Designing a minibinder against a Simkania DUF6314 protein

The target is the DUF6314 domain-containing protein from Simkania.

Target sequence: MKQQELAGQWTLSRKVFDRERKLVGGMWGTVMFEEIDENQLLYQETVWNISGESTRFLARQTYLYLFNEEGIEIHRHGKKQDVPFLTLPYGKKVVDGHYSCKPDLYALRWVWVNAHLFYTRFSVKGIRKDHTLETLFRR

Starting binder sequence: NYKNNEERARKLIKEFLKNRDSDKLSLSGAIKLIRALSKKTKVPKVKVYKILASVMKEFGIELDI

Structure prediction before any mutation:
Amino acid sequence: MKQQELAGQWTLSRKVFDRERKLVGGMWGTVMFEEIDENQLLYQETVWNISGESTRFLARQTYLYLFNEEGIEIHRHGKKQDVPFLTLPYGKKVVDGHYSCKPDLYALRWVWVNAHLFYTRFSVKGIRKDHTLETLFRR
Amino acid sequence: NYKNNEERARKLIKEFLKNRDSDKLSLSGAIKLIRALSKKTKVPKVKVYKILASVMKEFGIELDI
Repeated sequence: MKQQELAGQWTLSRKVFDRERKLVGGMWGTVMFEEIDENQLLYQETVWNISGESTRFLARQTYLYLFNEEGIEIHRHGKKQDVPFLTLPYGKKVVDGHYSCKPDLYALRWVWVNAHLFYTRFSVKGIRKDHTLETLFRR
Repeated sequence: NYKNNEERARKLIKEFLKNRDSDKLSLSGAIKLIRALSKKTKVPKVKVYKILASVMKEFGIELDI
């Protein structure tokens, strides 16, 4: 996928699974990939629960996507270090990224379908964290 | 009786959130709470989740994913 294909606004739907892989709940929301530099997108997500007809929101997240020659670096926005939270190689429809921040282990599977559809599986496992998020992005 | 269990779950959630010093609840913390309350009250996890999200909004508590 290319930066230009990702840029702009997407809707998202998300399923939350616990350590036993049981569905706990869902989220709806929007994400904006804002172009802030030639090789950078600012990912800005706002989500709310499955009854998302209201103006309530449940959570916000922000990441920085850096597009370099070797791949996409995903950084937590506003962190002290300029170390990627996840790295995604270029090329294939299905890509995997991993990150270890003791005691937590993070995994992201990214499945690019086209310029209007992609999905992710994001997992974290640690002492106090053990859950999986499956998110579908559409526009 | 399902309505009584849901009311009990809501009251327990309010008590838990009322006693917090923070305006954020981690996703891991929420999942643990949902599991414990679903078991205790016999309310399905997805319903406990909806109740929790509603009370969190009422109390101005954000989910920290």

All structures and changes in binding described here are a computational model's predictions, not measurements.

What does the swap S28G, in the binder's second helix, do?

Result: The design scores about level with the starting binder, which remains the reference, meaning the best design so far. Serine rests against target K129, whereas glycine only grazes target H131. The serine side chain seems to contribute little.

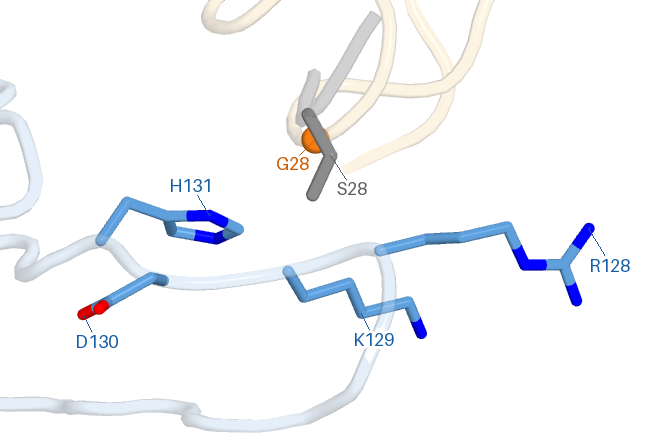
S28G near target R128, K129, D130 and H131, with the old side chain gray, the new one orange and the target's residues blue. Each close-up shows one of several predicted models, with close polar atoms joined by dashes; the text goes by what most predictions agree on, which may be fewer bonds.

What happens with Y49G, in the binder's third helix?

Result: The predicted effect is strongly negative. Tyrosine lies across target V24, G25, G26 and N49 and hydrogen-bonds to the backbone of G26. With glycine, the binder cannot be placed reliably. The target's glycines leave its strand backbone exposed, a surface that probably suits a flat ring.

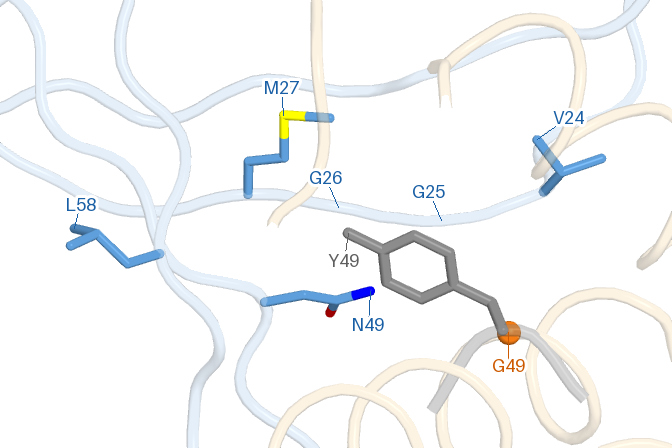
Y49G beside target V24, G25, G26 and N49.

How does K57Y, farther along the third helix, compare?

Result: This design scores above the reference and replaces it. Lysine sits against target R56, bringing positive charges together. Tyrosine keeps that contact without the charge, so relief of repulsion is the likely benefit. Binder Y49 meanwhile loses its contact with target N49.

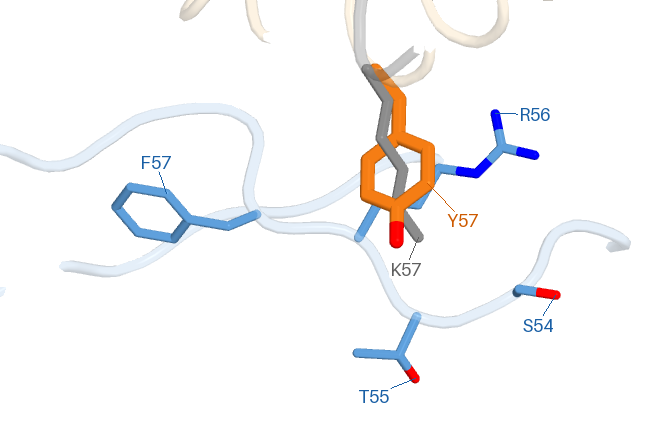
K57Y near target T55, R56 and F57.

What if that new tyrosine becomes histidine, Y57H?

Result: The predicted effect is neutral, and the reference keeps Y57. Histidine also leans on target R56 and adds a hydrogen bond to its backbone, with no evident gain. Both rings are usually uncharged, which fits the idea that losing the positive charge is what matters.

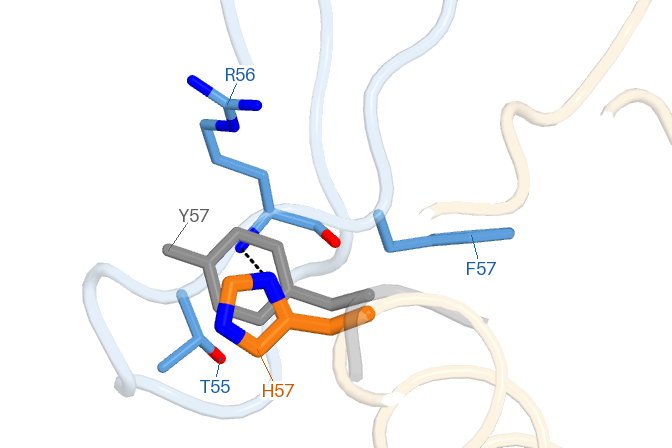
Y57H alongside target T55, R56 and F57.

Does A53L, in the third helix, make a difference?

Result: It scores about the same as the reference, so alanine stays. Alanine touches target N49, and leucine reaches both N49 and L58. Binder S28 also gains a hydrogen bond to target H131. There appears to be room here, but filling it brings no clear advantage.

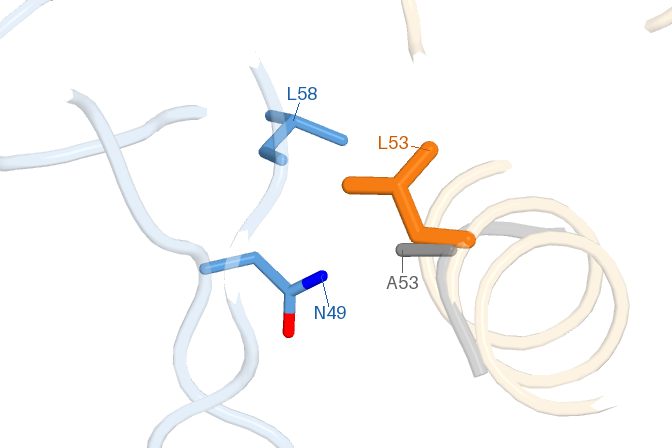
A53L with target N49 and L58.

What follows from L27N, in the second helix?

Result: The design scores far below the reference. Leucine nestles against target H131 and L133, while the asparagine variant has no dependable bound arrangement. Asparagine is similar in size but polar, suggesting that this site needs a nonpolar surface.

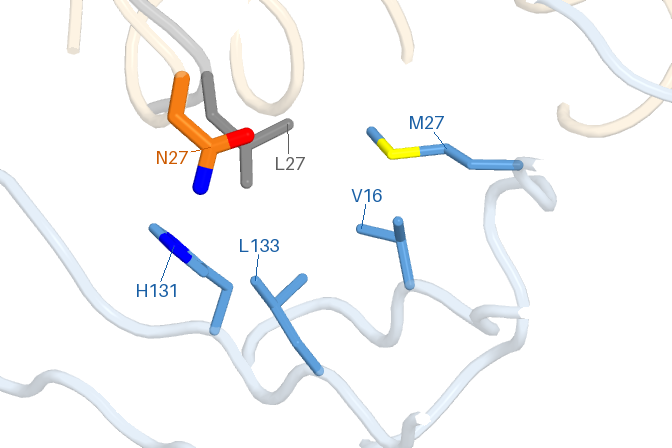
L27N laid onto the reference's pose, near target V16, M27, H131 and L133.

How does the binder fare with E62P, in its second strand?

Result: The predicted effect is negative. Glutamate contacts target F57 and forms a salt bridge with target R60; proline merely brushes target L58. The lost charge pair is a plausible cause, though proline also lacks a backbone NH and generally fits strands poorly.

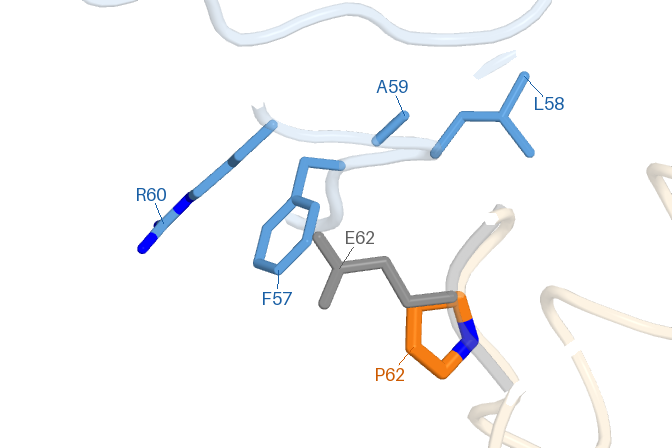
E62P beside target F57, L58, A59 and R60.

Back in the second helix, what does L27K do?

Result: This swap has a strongly negative predicted effect. Leucine's fit against target H131 and L133 gives way to a complex that cannot be modelled with confidence. Lysine has a long hydrocarbon stem, but its charged tip is probably costly to bury here.

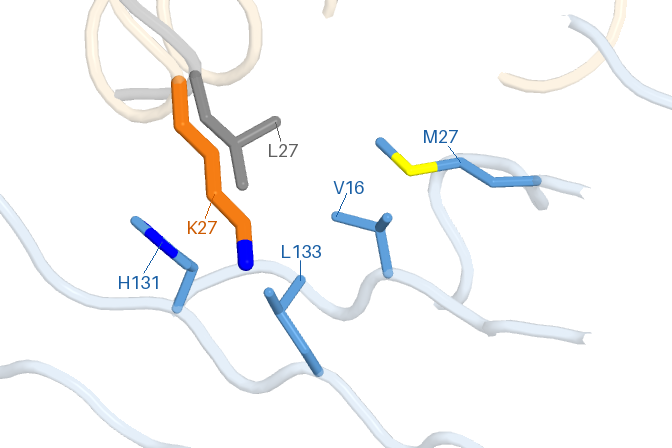
L27K laid onto the reference's pose, among target V16, M27, H131 and L133.

And what about an aromatic ring at that position, L27F?

Result: It scores far below the reference, again with no trustworthy placement of the binder. Phenylalanine is nonpolar, so that property alone seems insufficient. Taken with asparagine and lysine, it suggests that the site by target H131 and L133 also selects for leucine's size and shape.

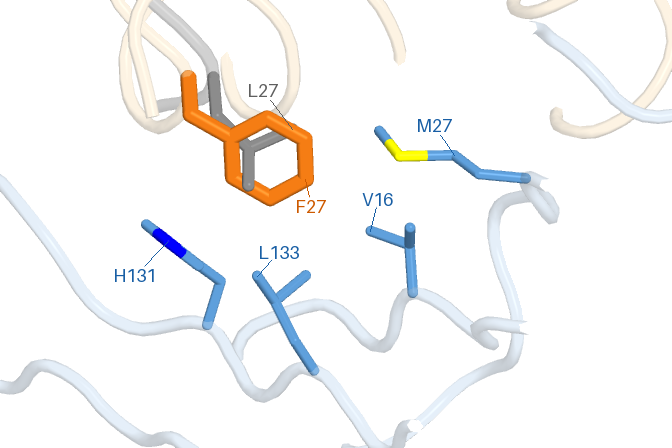
L27F with target V16, M27, H131 and L133.

What comes of K50N, in the third helix?

Result: The predicted effect is strongly positive, and this design, carrying K57Y and K50N, becomes the reference. Lysine only skims target N49 and I50, whereas asparagine hydrogen-bonds to N49 and sits against target S51. The short amide seems well matched to these polar neighbors.

Elsewhere, binder R35 gains a salt bridge with target D18, binder S54 meets target R56, and binder Y57 meets target F57, while binder V46 loses contact with target V24. Some of the benefit may come from this wider settling.

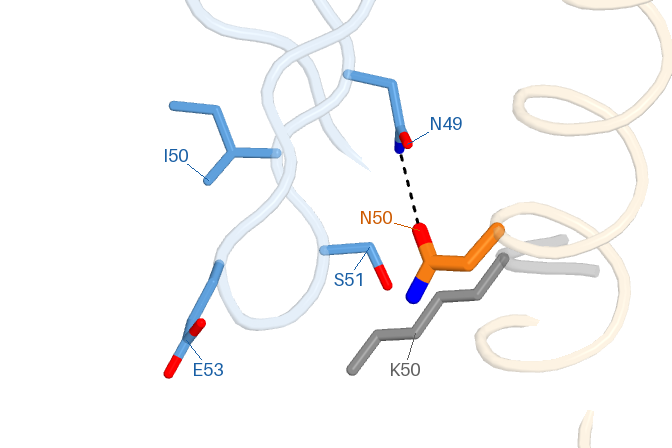
K50N near target N49, I50, S51 and E53.

What does I65T do at the binder's C-terminal end?

Result: The design falls far below the new reference. Isoleucine lies against target M27, A59 and Q61, which the smaller, more polar threonine hardly reaches. Binder N50, S54 and Y57 also lose their respective contacts with target S51, R56 and F57, so the terminal residue may anchor more than its own surroundings.

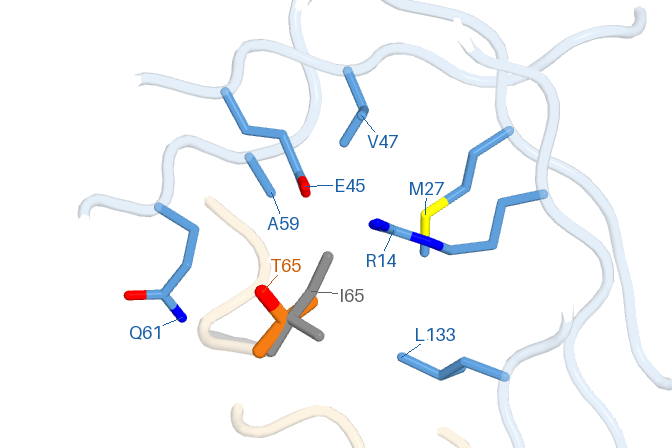
I65T amid target residues including M27, A59 and Q61.

How does a charge reversal in the second helix, K32D, turn out?

Result: It scores below the reference. Lysine has no steady partner on the target, and aspartate makes only glancing contact with target R19 and R128. However, binder R35 loses its salt bridge with target D18 and its close fit against D18 and R19. The cost may be indirect, with the new negative charge drawing R35 away.

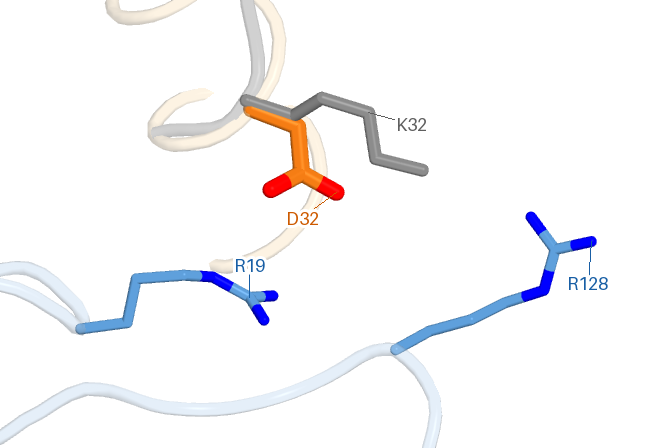
K32D with target R19 and R128.

What if the terminal isoleucine becomes valine, I65V?

Result: The predicted effect is strongly negative. In place of isoleucine's contacts with target M27, A59 and Q61, valine just grazes Q61 and L133. Binder N50, S54 and E62 slip from target S51, R56 and A59, although binder Y49 regains target N49. Valine is nonpolar but as short as threonine, which points to reach as the shared problem.

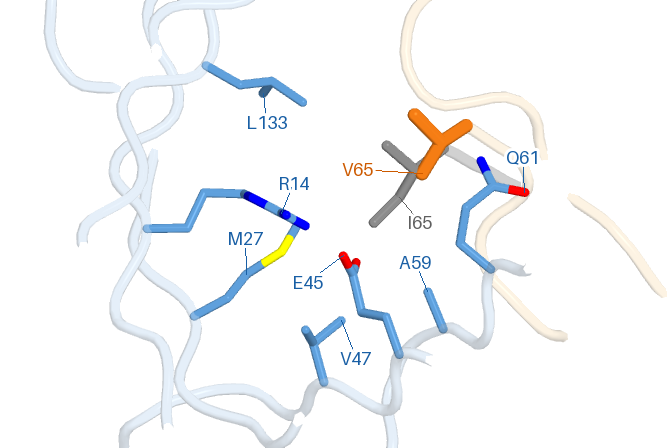
I65V near target M27, A59, Q61 and L133.

Does S54G, in the binder's third helix, change anything?

Result: The design scores roughly even with the reference, which keeps its serine. That serine rests on target R56, and glycine retains only a trace of the contact. This interaction therefore looks dispensable.

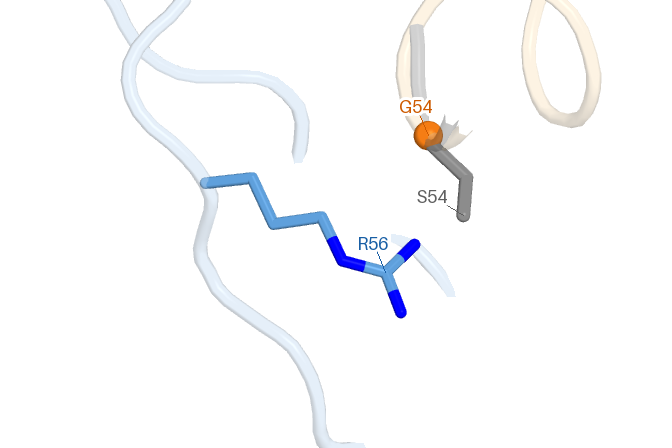
S54G beside target R56.

How does methionine do in the third helix, as Y49M?

Result: This design scores far below the reference. Tyrosine covers target V24, G25 and G26 and hydrogen-bonds to the G26 backbone; with methionine, the binder's position is uncertain. Since glycine fares similarly, the ring, its hydroxyl or both seem necessary, though these swaps cannot tell which.

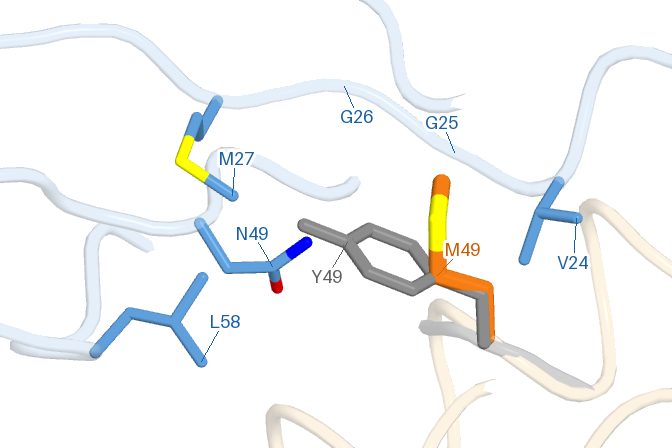
Y49M laid onto the reference's pose, by target V24, G25 and G26.

What is the effect of S28T, in the second helix?

Result: The predicted effect is strongly negative. In the current reference, serine lightly touches target R128, K129 and H131. Threonine presses against K129, while binder S54, Y57 and E62 lose contact with target R56, F57 and A59, respectively. Given the earlier tolerance of glycine, the added methyl group may be nudging the binder out of position.

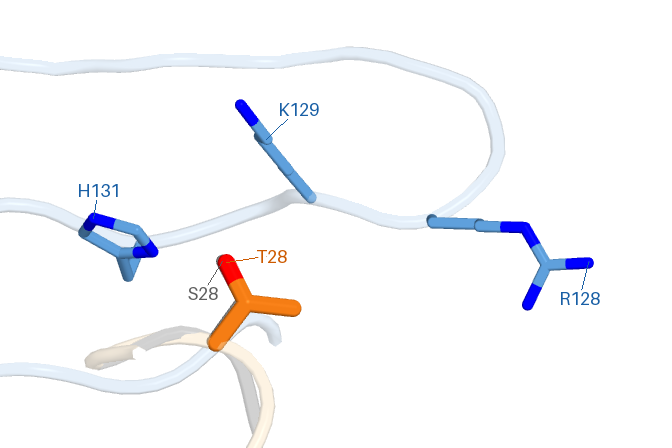
S28T with target R128, K129 and H131.

What happens with L63Y, in the binder's second strand?

Result: The design lands far below the reference. Both residues touch target L58 and keep a backbone hydrogen bond with it, so the local contacts do not explain the drop. Farther off, binder L27, R35 and V46 lose close contact with target H131, D18 and L23, hinting that the larger ring shifts the whole binder.

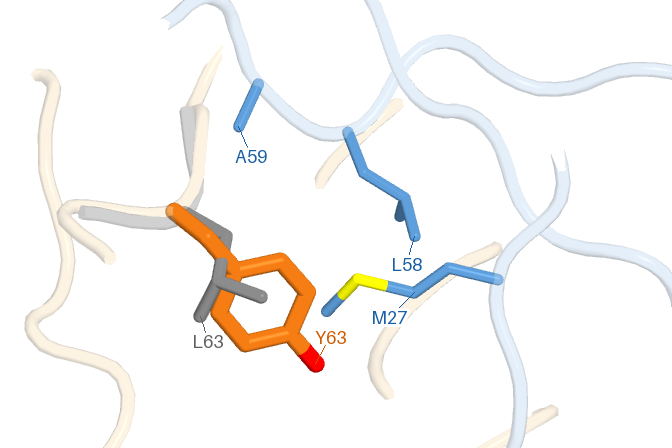
L63Y near target M27, L58 and A59.

How does I34F, in the second helix, compare with the reference?

Result: It scores far below. Isoleucine makes a nonpolar contact with target V24, and the phenylalanine variant yields no reliable bound structure. A larger, rigid ring may not fit the space that isoleucine occupies.

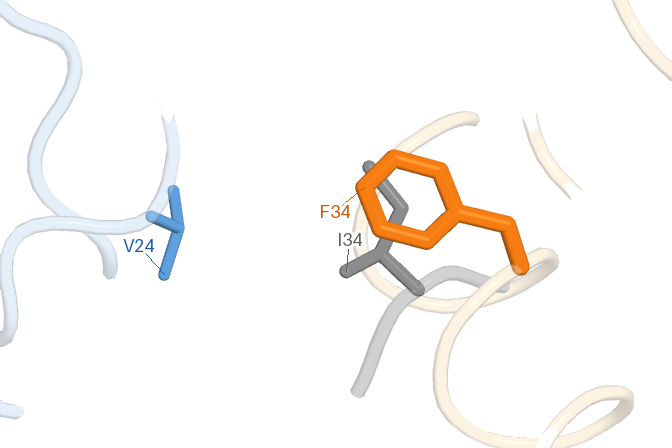
I34F beside target V24.

The best design overall carries K50N and K57Y. It scores far above the starting binder, and its interface is predicted with confidence.

Final binder sequence: NYKNNEERARKLIKEFLKNRDSDKLSLSGAIKLIRALSKKTKVPKVKVYNILASVMYEFGIELDI

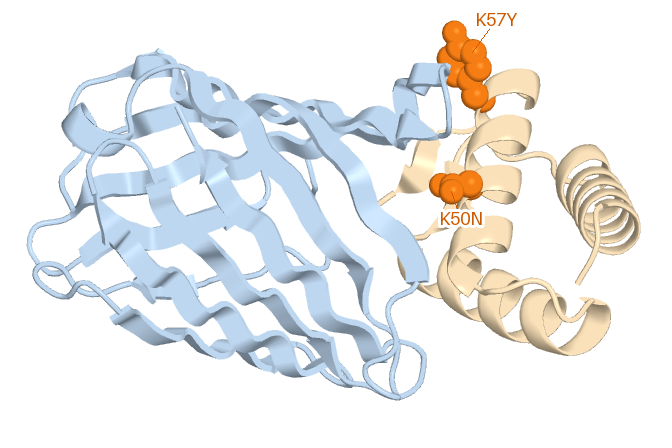
The whole final complex, with the target pale blue, the binder pale orange and the changed side chains, N50 and Y57, as orange spheres.

Against this target, the predictions favor closely fitted side chains at the binder positions that appear to carry the interface: L27 against target H131 and L133, I34 against V24, Y49 across V24 to G26, L63 paired with L58, and I65 reaching M27, A59 and Q61. Every replacement tried at these positions is strongly disfavored, including aromatic rings at 27, 34 and 63, loss of the ring at 49, and shorter side chains at 65.

Around those anchors, the predictions favor a short amide at binder position 50 to hydrogen-bond with target N49, an uncharged ring rather than lysine at 57 beside target R56, and glutamate rather than proline at 62 opposite target R60. They also favor keeping binder position 28 as small as serine or glycine, and avoiding aspartate at 32, near where binder R35 pairs with target D18 and E20. Binder positions 53 and 54 look more forgiving, on the evidence of one swap each.